# Mutating a minibinder against LolA

The target is the outer membrane lipoprotein carrier protein LolA from Halieaceae.

Target sequence: MQHLTLSIFIGLFAPAMVYADVLHDLVEKHSFAGRFTQRVISPEATVLETATGQFRLLRPDYFWWEIESPERQLLIAVGDTLTQIDWDLEVVVEREITNETRSTLHWLLAPRSDLESAFEITLSDAEALLTPVGEGTGVLNIAISRVNNELWTLRITDLGRQVLEFSLLENPELSVEVSAFDVPETAF

Starting binder sequence: MRVRLTDDQMRRLLRRVRRFIDRARDRFRRAGQRPTRRALRAVFMASLKGILYDYFGIDPDDLIDFLA

Structure prediction before any mutation:
Amino acid sequence: MQHLTLSIFIGLFAPAMVYADVLHDLVEKHSFAGRFTQRVISPEATVLETATGQFRLLRPDYFWWEIESPERQLLIAVGDTLTQIDWDLEVVVEREITNETRSTLHWLLAPRSDLESAFEITLSDAEALLTPVGEGTGVLNIAISRVNNELWTLRITDLGRQVLEFSLLENPELSVEVSAFDVPETAF
Amino acid sequence: MRVRLTDDQMRRLLRRVRRFIDRARDRFRRAGQRPTRRALRAVFMASLKGILYDYFGIDPDDLIDFLA
């Protein structure tokens, strides 16, 4: 005599509507490299400047940001060392990265836990909005969105209420190894 | 720590600052607006150039006032 126990799991789980987590996609990238277009946008929505160049990052702490136009500049972060090269001024500056010397772009390398400590994160369709929970972030907010698999938009509203808009076009064929972050030699 | 500029580096810096101010004025003029100190400061800060100027201990507002 067999007793068949029929367990009915009604409503185990309806499929949940889950927004895309653009921030998860960004912070989990081990490497990210390609070209950028940067725009400076006034509070009145006037585009004041456009810059273009190339970028590389390798988590957790390798960063390369090279402006090629209008004037050539390079920012390299390796560990706690920031190197800046300005070819127009013929200056190379090397300094320790501190909270006072961090570029606003350092948030691109931040682990999610650091972002959650500094920001309230609001996810919506294809966007993550980061709003500071306290002082010291250097920004009013950061908006990260993904236009497609290769194209990202980063909008940083700074304390002066200007918007820095970055269009990041990934080139997956670029090799990103530690040697790609070696400081180039300069004539000066 | 601040890095002191040579006279030649200072001249190059001032020429770059004038180019940025002139570009910003032209863009405001095309938009039918007058350039403000805040907007001109934004041009310096947004292109990573603000990091260099802060490192040298030079206030962008002082440069804008000098060249305006």

All structures and binding outcomes here are computed predictions, not measurements.

## Design 1: Arg27Tyr

Arg27Tyr, in the binder's first helix, leaves predicted binding about the same. The arginine lies against target Leu48 and hydrogen-bonds to its backbone, whereas tyrosine finds no lasting partner and the binder shifts. The starting design remains the current lead.

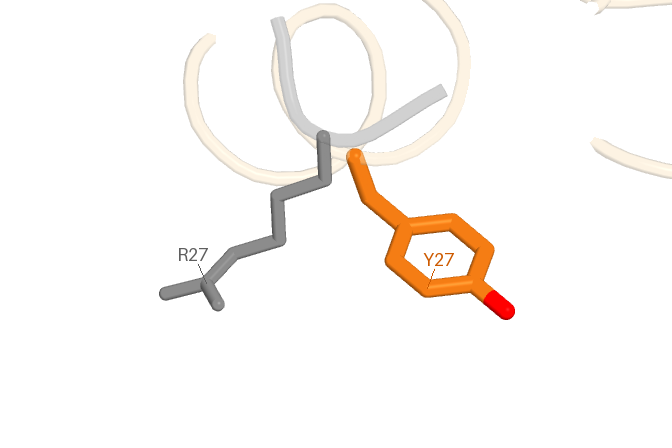
Arg27Tyr, with the old binder overlaid on the new pose, the old side chain gray, the new one orange and no target residue (blue in other close-ups) near enough to draw. Throughout, dashed lines are the polar contacts of just the one model drawn; the description keeps to bonds found in a majority of the models.

## Design 2: Arg27Phe

Arg27Phe is predicted to be harmless and is not kept. Phenylalanine trades the contacts with target Leu48 for a graze of Thr46, the binder again moves, and its Tyr55 leaves target Arg95. The arginine's contacts seem dispensable.

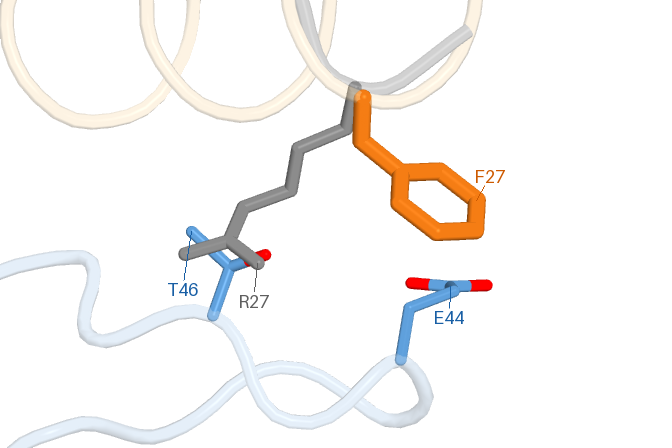
Arg27Phe near target Glu44 and Thr46, with the old binder overlaid on the new pose.

## Design 3: Phe20Ile

Phe20Ile is expected to enhance affinity greatly, and this design becomes the current lead. In the first helix, phenylalanine only brushes target Glu49, and isoleucine has no persistent target contact. The gains are nearby: binder Arg16 and Arg23 form salt bridges with target Glu71, and Arg23 settles against Pro70. Removing the bulky ring may let these arginines approach the acidic loop.

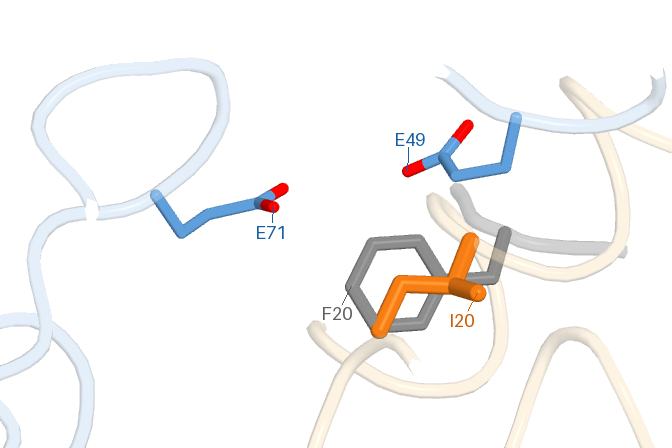
Phe20Ile beside target Glu49 and Glu71.

## Design 4: Arg12Trp, Gln33Asn and Tyr55Trp

With Arg12Trp, Gln33Asn and Tyr55Trp together, predicted binding is far weaker, so all are dropped. In the current lead, binder Arg12 pairs with target Glu90, Gln33 hydrogen-bonds to target Thr46, and Tyr55 rests on target Val93 and Arg95. The mutant cannot be placed reliably on the target. Lost charge, shorter reach or added bulk could each be responsible.

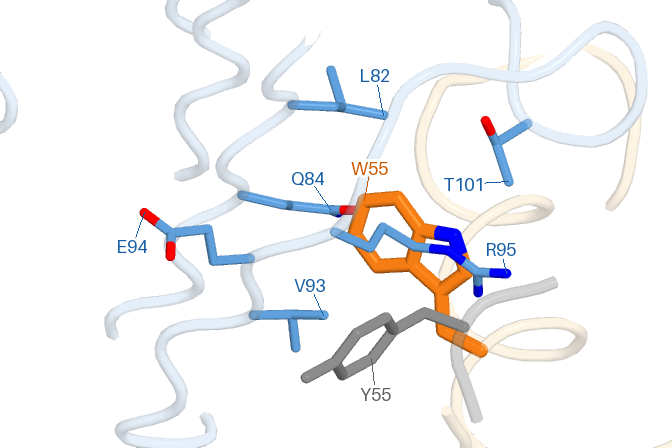
Tyr55Trp among target Leu82, Gln84, Val93, Glu94, Arg95 and Thr101.

## Design 5: Arg16Leu

Arg16Leu ranks level with the current lead and is set aside. Leucine gives up the first helix's salt bridges from this position to target Glu71, Asp86 and Asp88, but still lies against Glu71 and Asp88. New packing elsewhere, including binder Leu48 against target Trp65 and Ile67, may compensate.

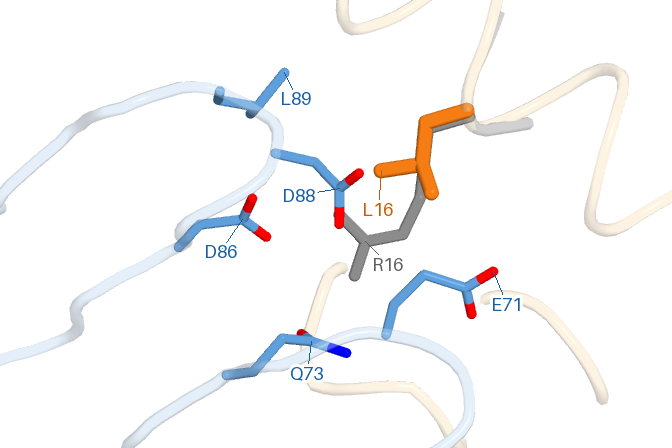
Arg16Leu with target Glu71, Gln73, Asp86, Asp88 and Leu89.

## Design 6: Ala24Val

Ala24Val is expected to help and is carried forward. Both side chains, on the first helix, only skim target Leu48. Elsewhere, binder Ile51 and Phe56 lose some packing and binder Asp8 nears the like-charged target Glu90, so the contacts do not explain the gain.

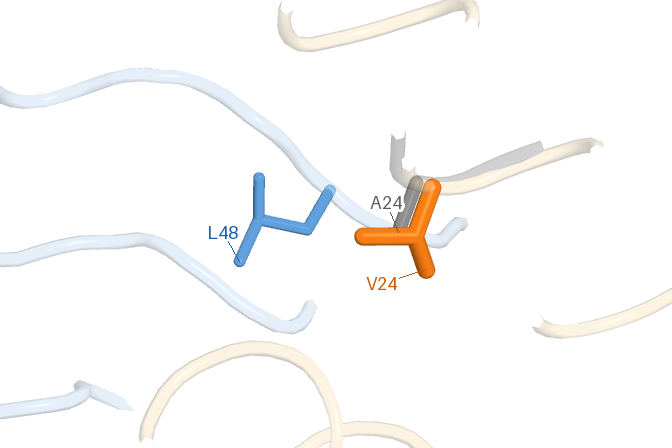
Ala24Val next to target Leu48.

## Design 7: Gln33Arg, Ala46Ile and Leu48Ile

The combination of Gln33Arg, Ala46Ile and Leu48Ile ranks worse and is discarded. In the binder's connecting loop, Arg33 loses glutamine's hydrogen bond to target Thr46. In the second helix, Ile46 sits more fully against target Val40 and Leu164, and Ile48 reaches target Ile67, Gln73 and Leu75. However, binder Arg38 and Val43 lose packing. Extra hydrophobic contact does not ensure a better prediction, though no single mutation can be blamed.

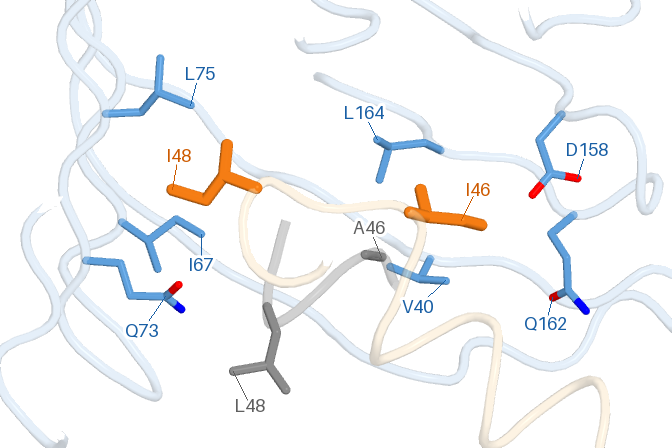
Leu48Ile and Ala46Ile with target Val40, Ile67, Gln73, Leu75, Asp158, Gln162 and Leu164, the old binder overlaid on the new pose.

## Design 8: Ala39Gly

Ala39Gly has little effect on predicted binding, and the current lead stands. Either residue, in the second helix, makes only glancing contact with target Leu48 and Gln162, so the methyl group probably contributes little.

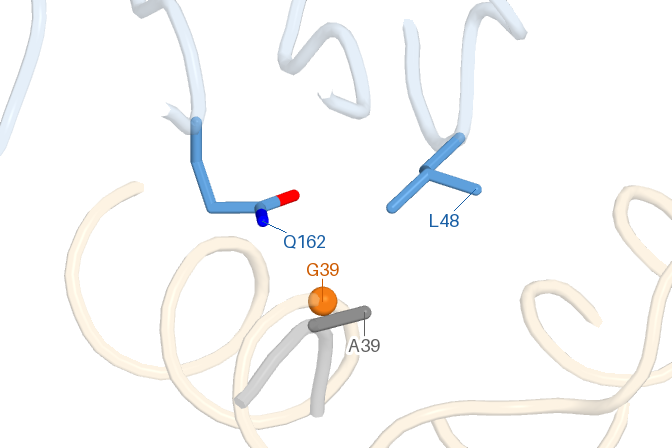
Ala39Gly near target Leu48 and Gln162.

## Design 9: Ile51Glu

Ile51Glu is expected neither to help nor to hurt, and is not adopted. This second-helix position exchanges packing against target Gln84 for a hydrogen bond to Ser103. Polar contacts elsewhere come and go, suggesting a roughly even trade.

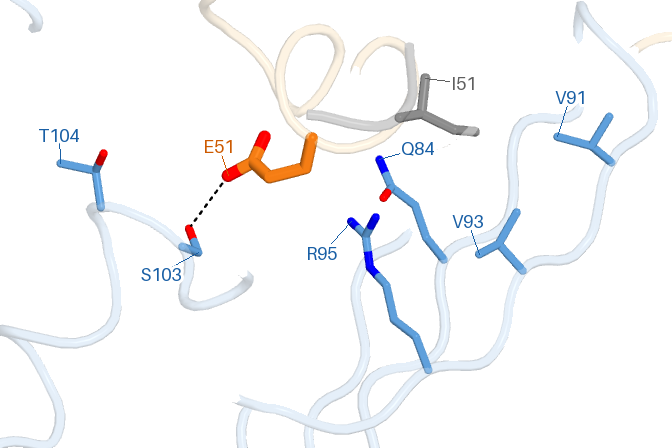
Ile51Glu among target Gln84, Val91, Val93, Arg95, Ser103 and Thr104.

## Design 10: Arg23Lys

Arg23Lys is expected to reduce affinity, so arginine stays. It bridges target Glu49 and Glu71 while leaning on Pro70, but lysine merely brushes target Leu48. The binder shifts, and its Arg16 and Arg19 lose salt bridges to target Glu71 and Asp88, respectively. Charge alone appears insufficient: arginine's broad guanidinium group is better shaped to span neighboring carboxylates.

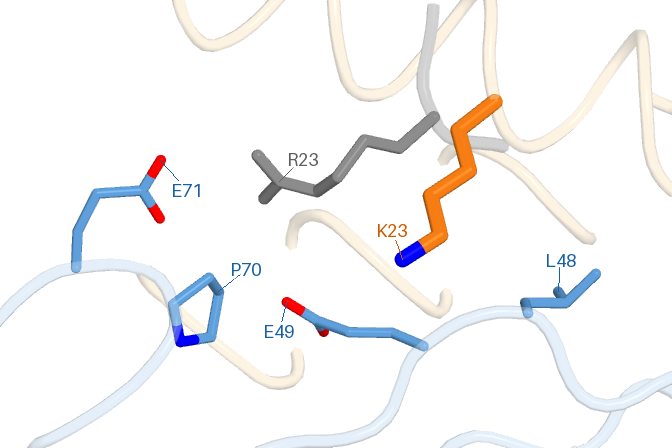
Arg23Lys with target Leu48, Glu49, Pro70 and Glu71.

## Design 11: Arg27Trp

Arg27Trp ranks far worse and is dropped. Tryptophan extends the contact from target Leu48 to Val47 and Glu49, yet binder Arg38 leaves target Gly160 and Gln162, and binder Lys49 loses its hydrogen bond to target Gln38. Tyrosine and phenylalanine were tolerated in the starting design, where they hardly engaged the target. The larger ring, pressed against it, may disturb the second helix's seating.

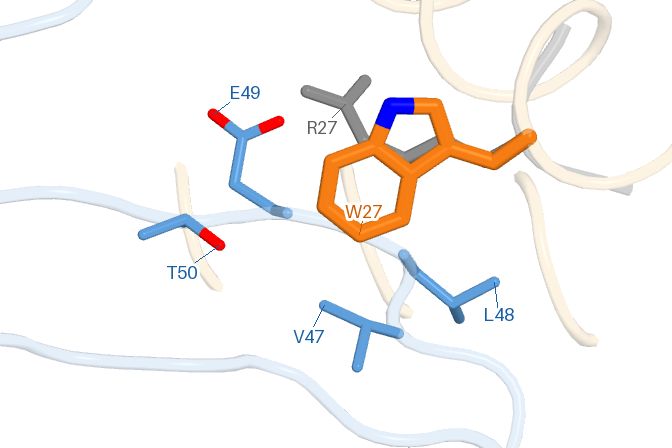
Arg27Trp beside target Val47, Leu48, Glu49 and Thr50.

## Design 12: Asp54Asn

Predicted binding is weaker with Asp54Asn, and the current lead is unchanged. Aspartate, at the end of the second helix, forms a salt bridge with target Arg95, which neutral asparagine only grazes. Losing this charge pair is a plausible cause in this design, although binder Arg16 and Lys49 also lose contacts.

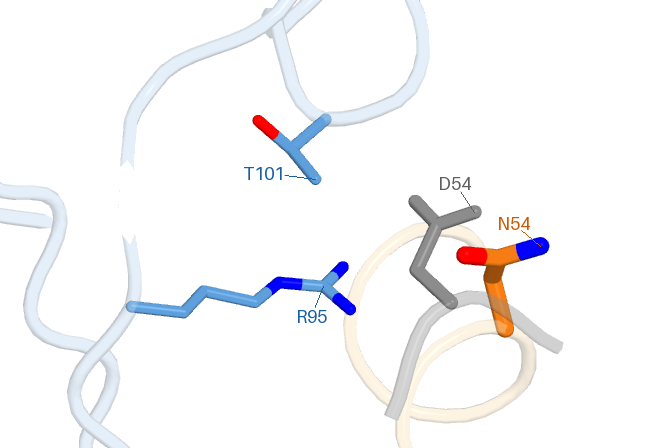
Asp54Asn near target Arg95 and Thr101.

## Design 13: Ala39Gly, Ser47Arg and Tyr55Asn

Together, Ala39Gly, Ser47Arg and Tyr55Asn are predicted to be helpful, and all enter the current lead. Binder Ser47, in the second helix, offers only a backbone hydrogen bond to target Gln73. Arginine keeps it and adds salt bridges to target Glu49 and Glu71, packing against Ile67 and Pro70, and hydrogen bonds to Gln73 and the backbone of Pro70 and Glu71. Its long, positive side chain suits this acidic patch.

In the binder's tail, Asn55 retains tyrosine's contact with target Val93 and adds hydrogen bonds to Gln84 and Arg95. Since Ala39Gly alone was neutral, Arg47 and Asn55 are the likelier contributors, but their shares cannot be separated.

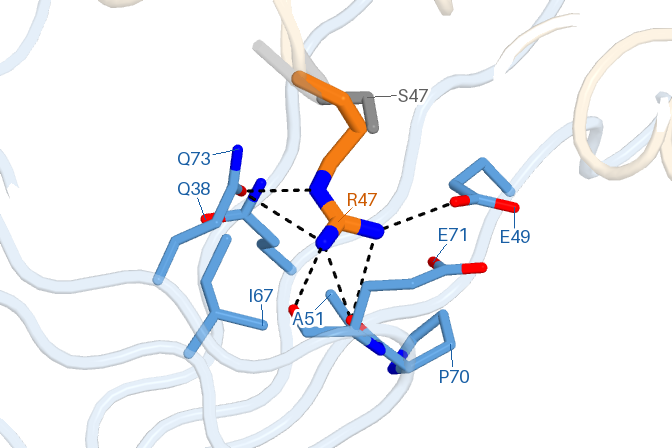
Ser47Arg among target Gln38, Glu49, Ala51, Ile67, Pro70, Glu71 and Gln73.

## Design 14: Leu48Arg

Leu48Arg is expected to hurt badly and is not kept. The binder's leucine has no stable target contact here, and arginine only skims target Gln73 and Gln84. Meanwhile, neighboring binder Arg47 loses its hydrogen bonds to the backbone of target Pro70 and Glu71. A long, charged side chain may fit poorly by the hydrophobic target Trp65, Ile67 and Leu75, unsettling its neighbor.

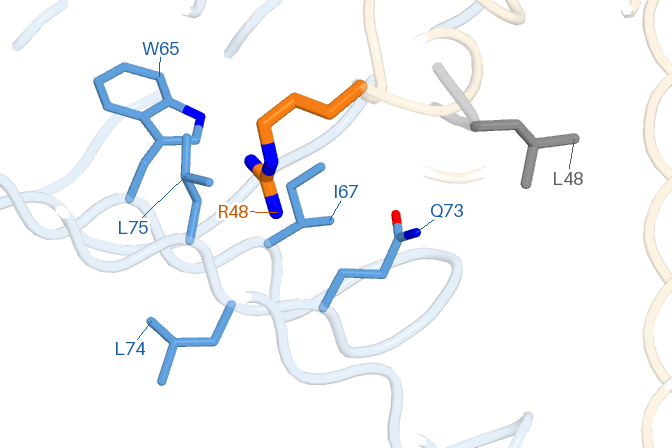
Leu48Arg with target Trp65, Ile67, Gln73, Leu74 and Leu75, the old binder overlaid on the new pose.

## Design 15: Asp8Arg

Asp8Arg makes no appreciable difference to predicted affinity and is left out. Early in the first helix, it replaces a like-charge encounter with target Glu90 by a salt bridge. Binder Arg12 already pairs with that glutamate, which may limit the benefit.

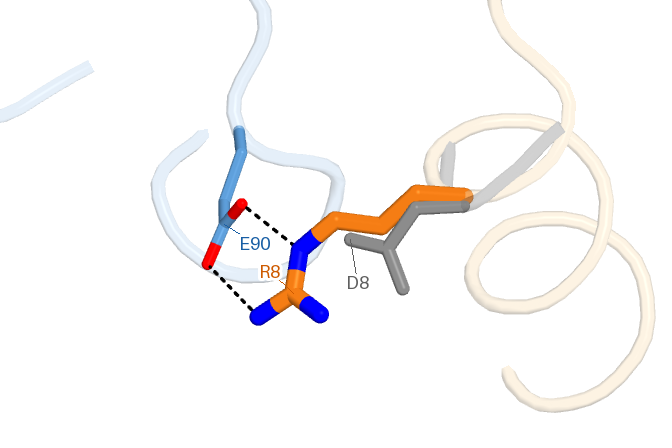
Asp8Arg next to target Glu90.

## Design 16: Arg27Asn

Arg27Asn is predicted to be harmless, and the current lead holds. Asparagine stays against target Leu48 and hydrogen-bonds to its backbone, where arginine bonds to that of Val47. Positive charge appears unnecessary along this strand edge.

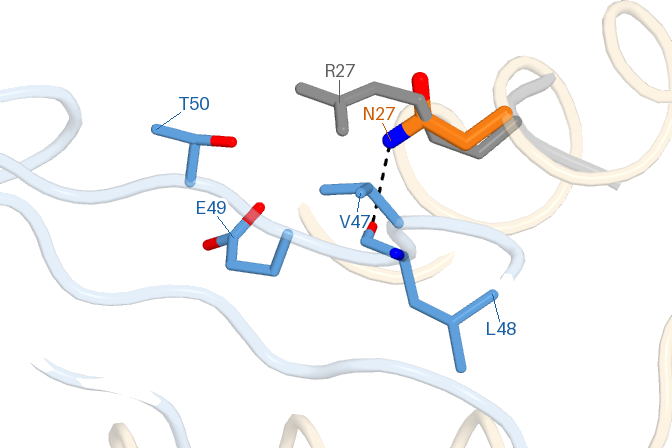
Arg27Asn beside target Val47, Leu48, Glu49 and Thr50.

## Design 17: Met1Glu, Asp8Arg and Asp54Asn

Met1Glu, Asp8Arg and Asp54Asn together rank about the same, and none is retained. The binder's first residue loses a faint contact with target Arg95, and Arg8 again pairs with target Glu90. Binder Asn54 preserves aspartate's contacts with target Arg95 and Thr101 and adds a hydrogen bond to the Glu100 backbone. Unlike in design 12, Asp54 has no salt bridge to lose, which may explain the tolerance, though the other mutations could mask a cost.

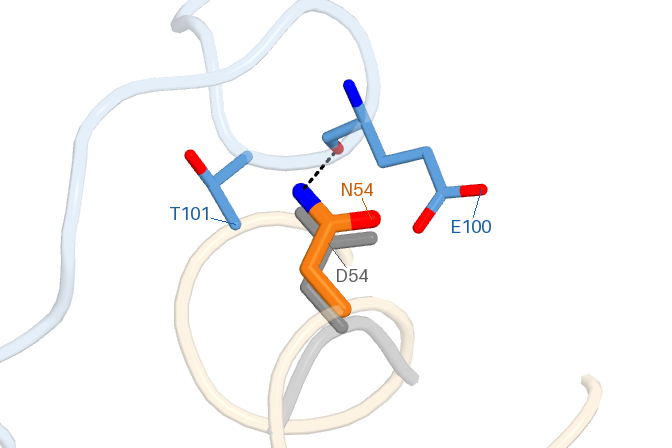
Asp54Asn near target Glu100 and Thr101.

## Design 18: Val24Met

Val24Met weakens predicted binding, so valine stays. Methionine makes fuller contact with target Leu48, but binder Arg47 loses its hydrogen bond to the target Pro70 backbone. With valine ranking above both alanine and methionine, this position seems to favor moderate size.

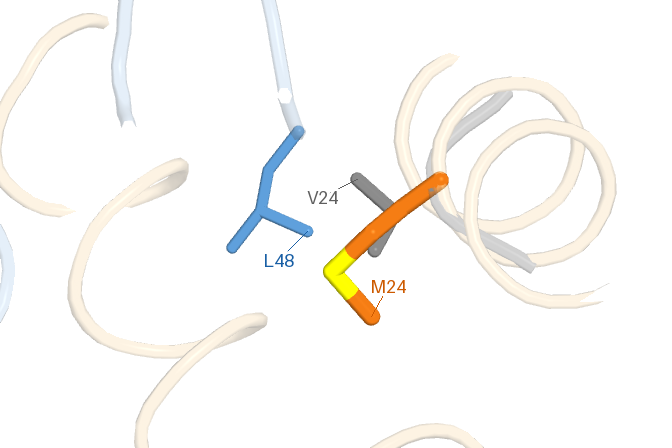
Val24Met next to target Leu48.

## The resulting binder

Design 13 is the best overall, carrying Phe20Ile, Ala24Val, Ala39Gly, Ser47Arg and Tyr55Asn. Its predicted binding is far stronger than the starting design's, and its interface is modelled with confidence.

Final binder sequence: MRVRLTDDQMRRLLRRVRRIIDRVRDRFRRAGQRPTRRGLRAVFMARLKGILYDNFGIDPDDLIDFLA

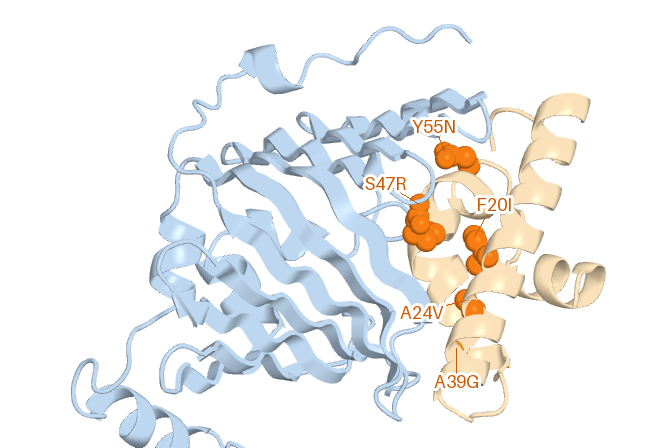
The final complex, with the target pale blue, the binder pale orange and side chains that differ from the start as orange spheres.

## What LolA wants from a binder

The predictions favor arginines at binder positions 23 and 47, converging on target Glu49, Pro70 and Glu71. Lysine is a poor substitute at 23, while Arg47 was introduced only alongside other mutations. Binder Arg12, Arg16 and Arg19 meet the acidic target Asp86, Asp88 and Glu90, although leucine is tolerated at 16 and another arginine at 8 adds little.

Hydrophobic binder side chains complete the modelled interface: Leu13 against target Leu89, Phe28 and Val43 against target Leu48, and Phe56 against target Val91 and Val93. Near target Arg95, the favored design has polar residues, Asp54 and Asn55, with the charge at 54 seeming to matter when it forms a salt bridge.

Compact branched residues, isoleucine at binder position 20 and valine at 24, are favored despite making little target contact. Binder positions 39 and 51 tolerate the changes tried, and 27 accepts several side chains. The predictions argue against phenylalanine at 20, methionine at 24, tryptophan at 27 and arginine at 48, where added bulk or charge appears to cost contacts elsewhere.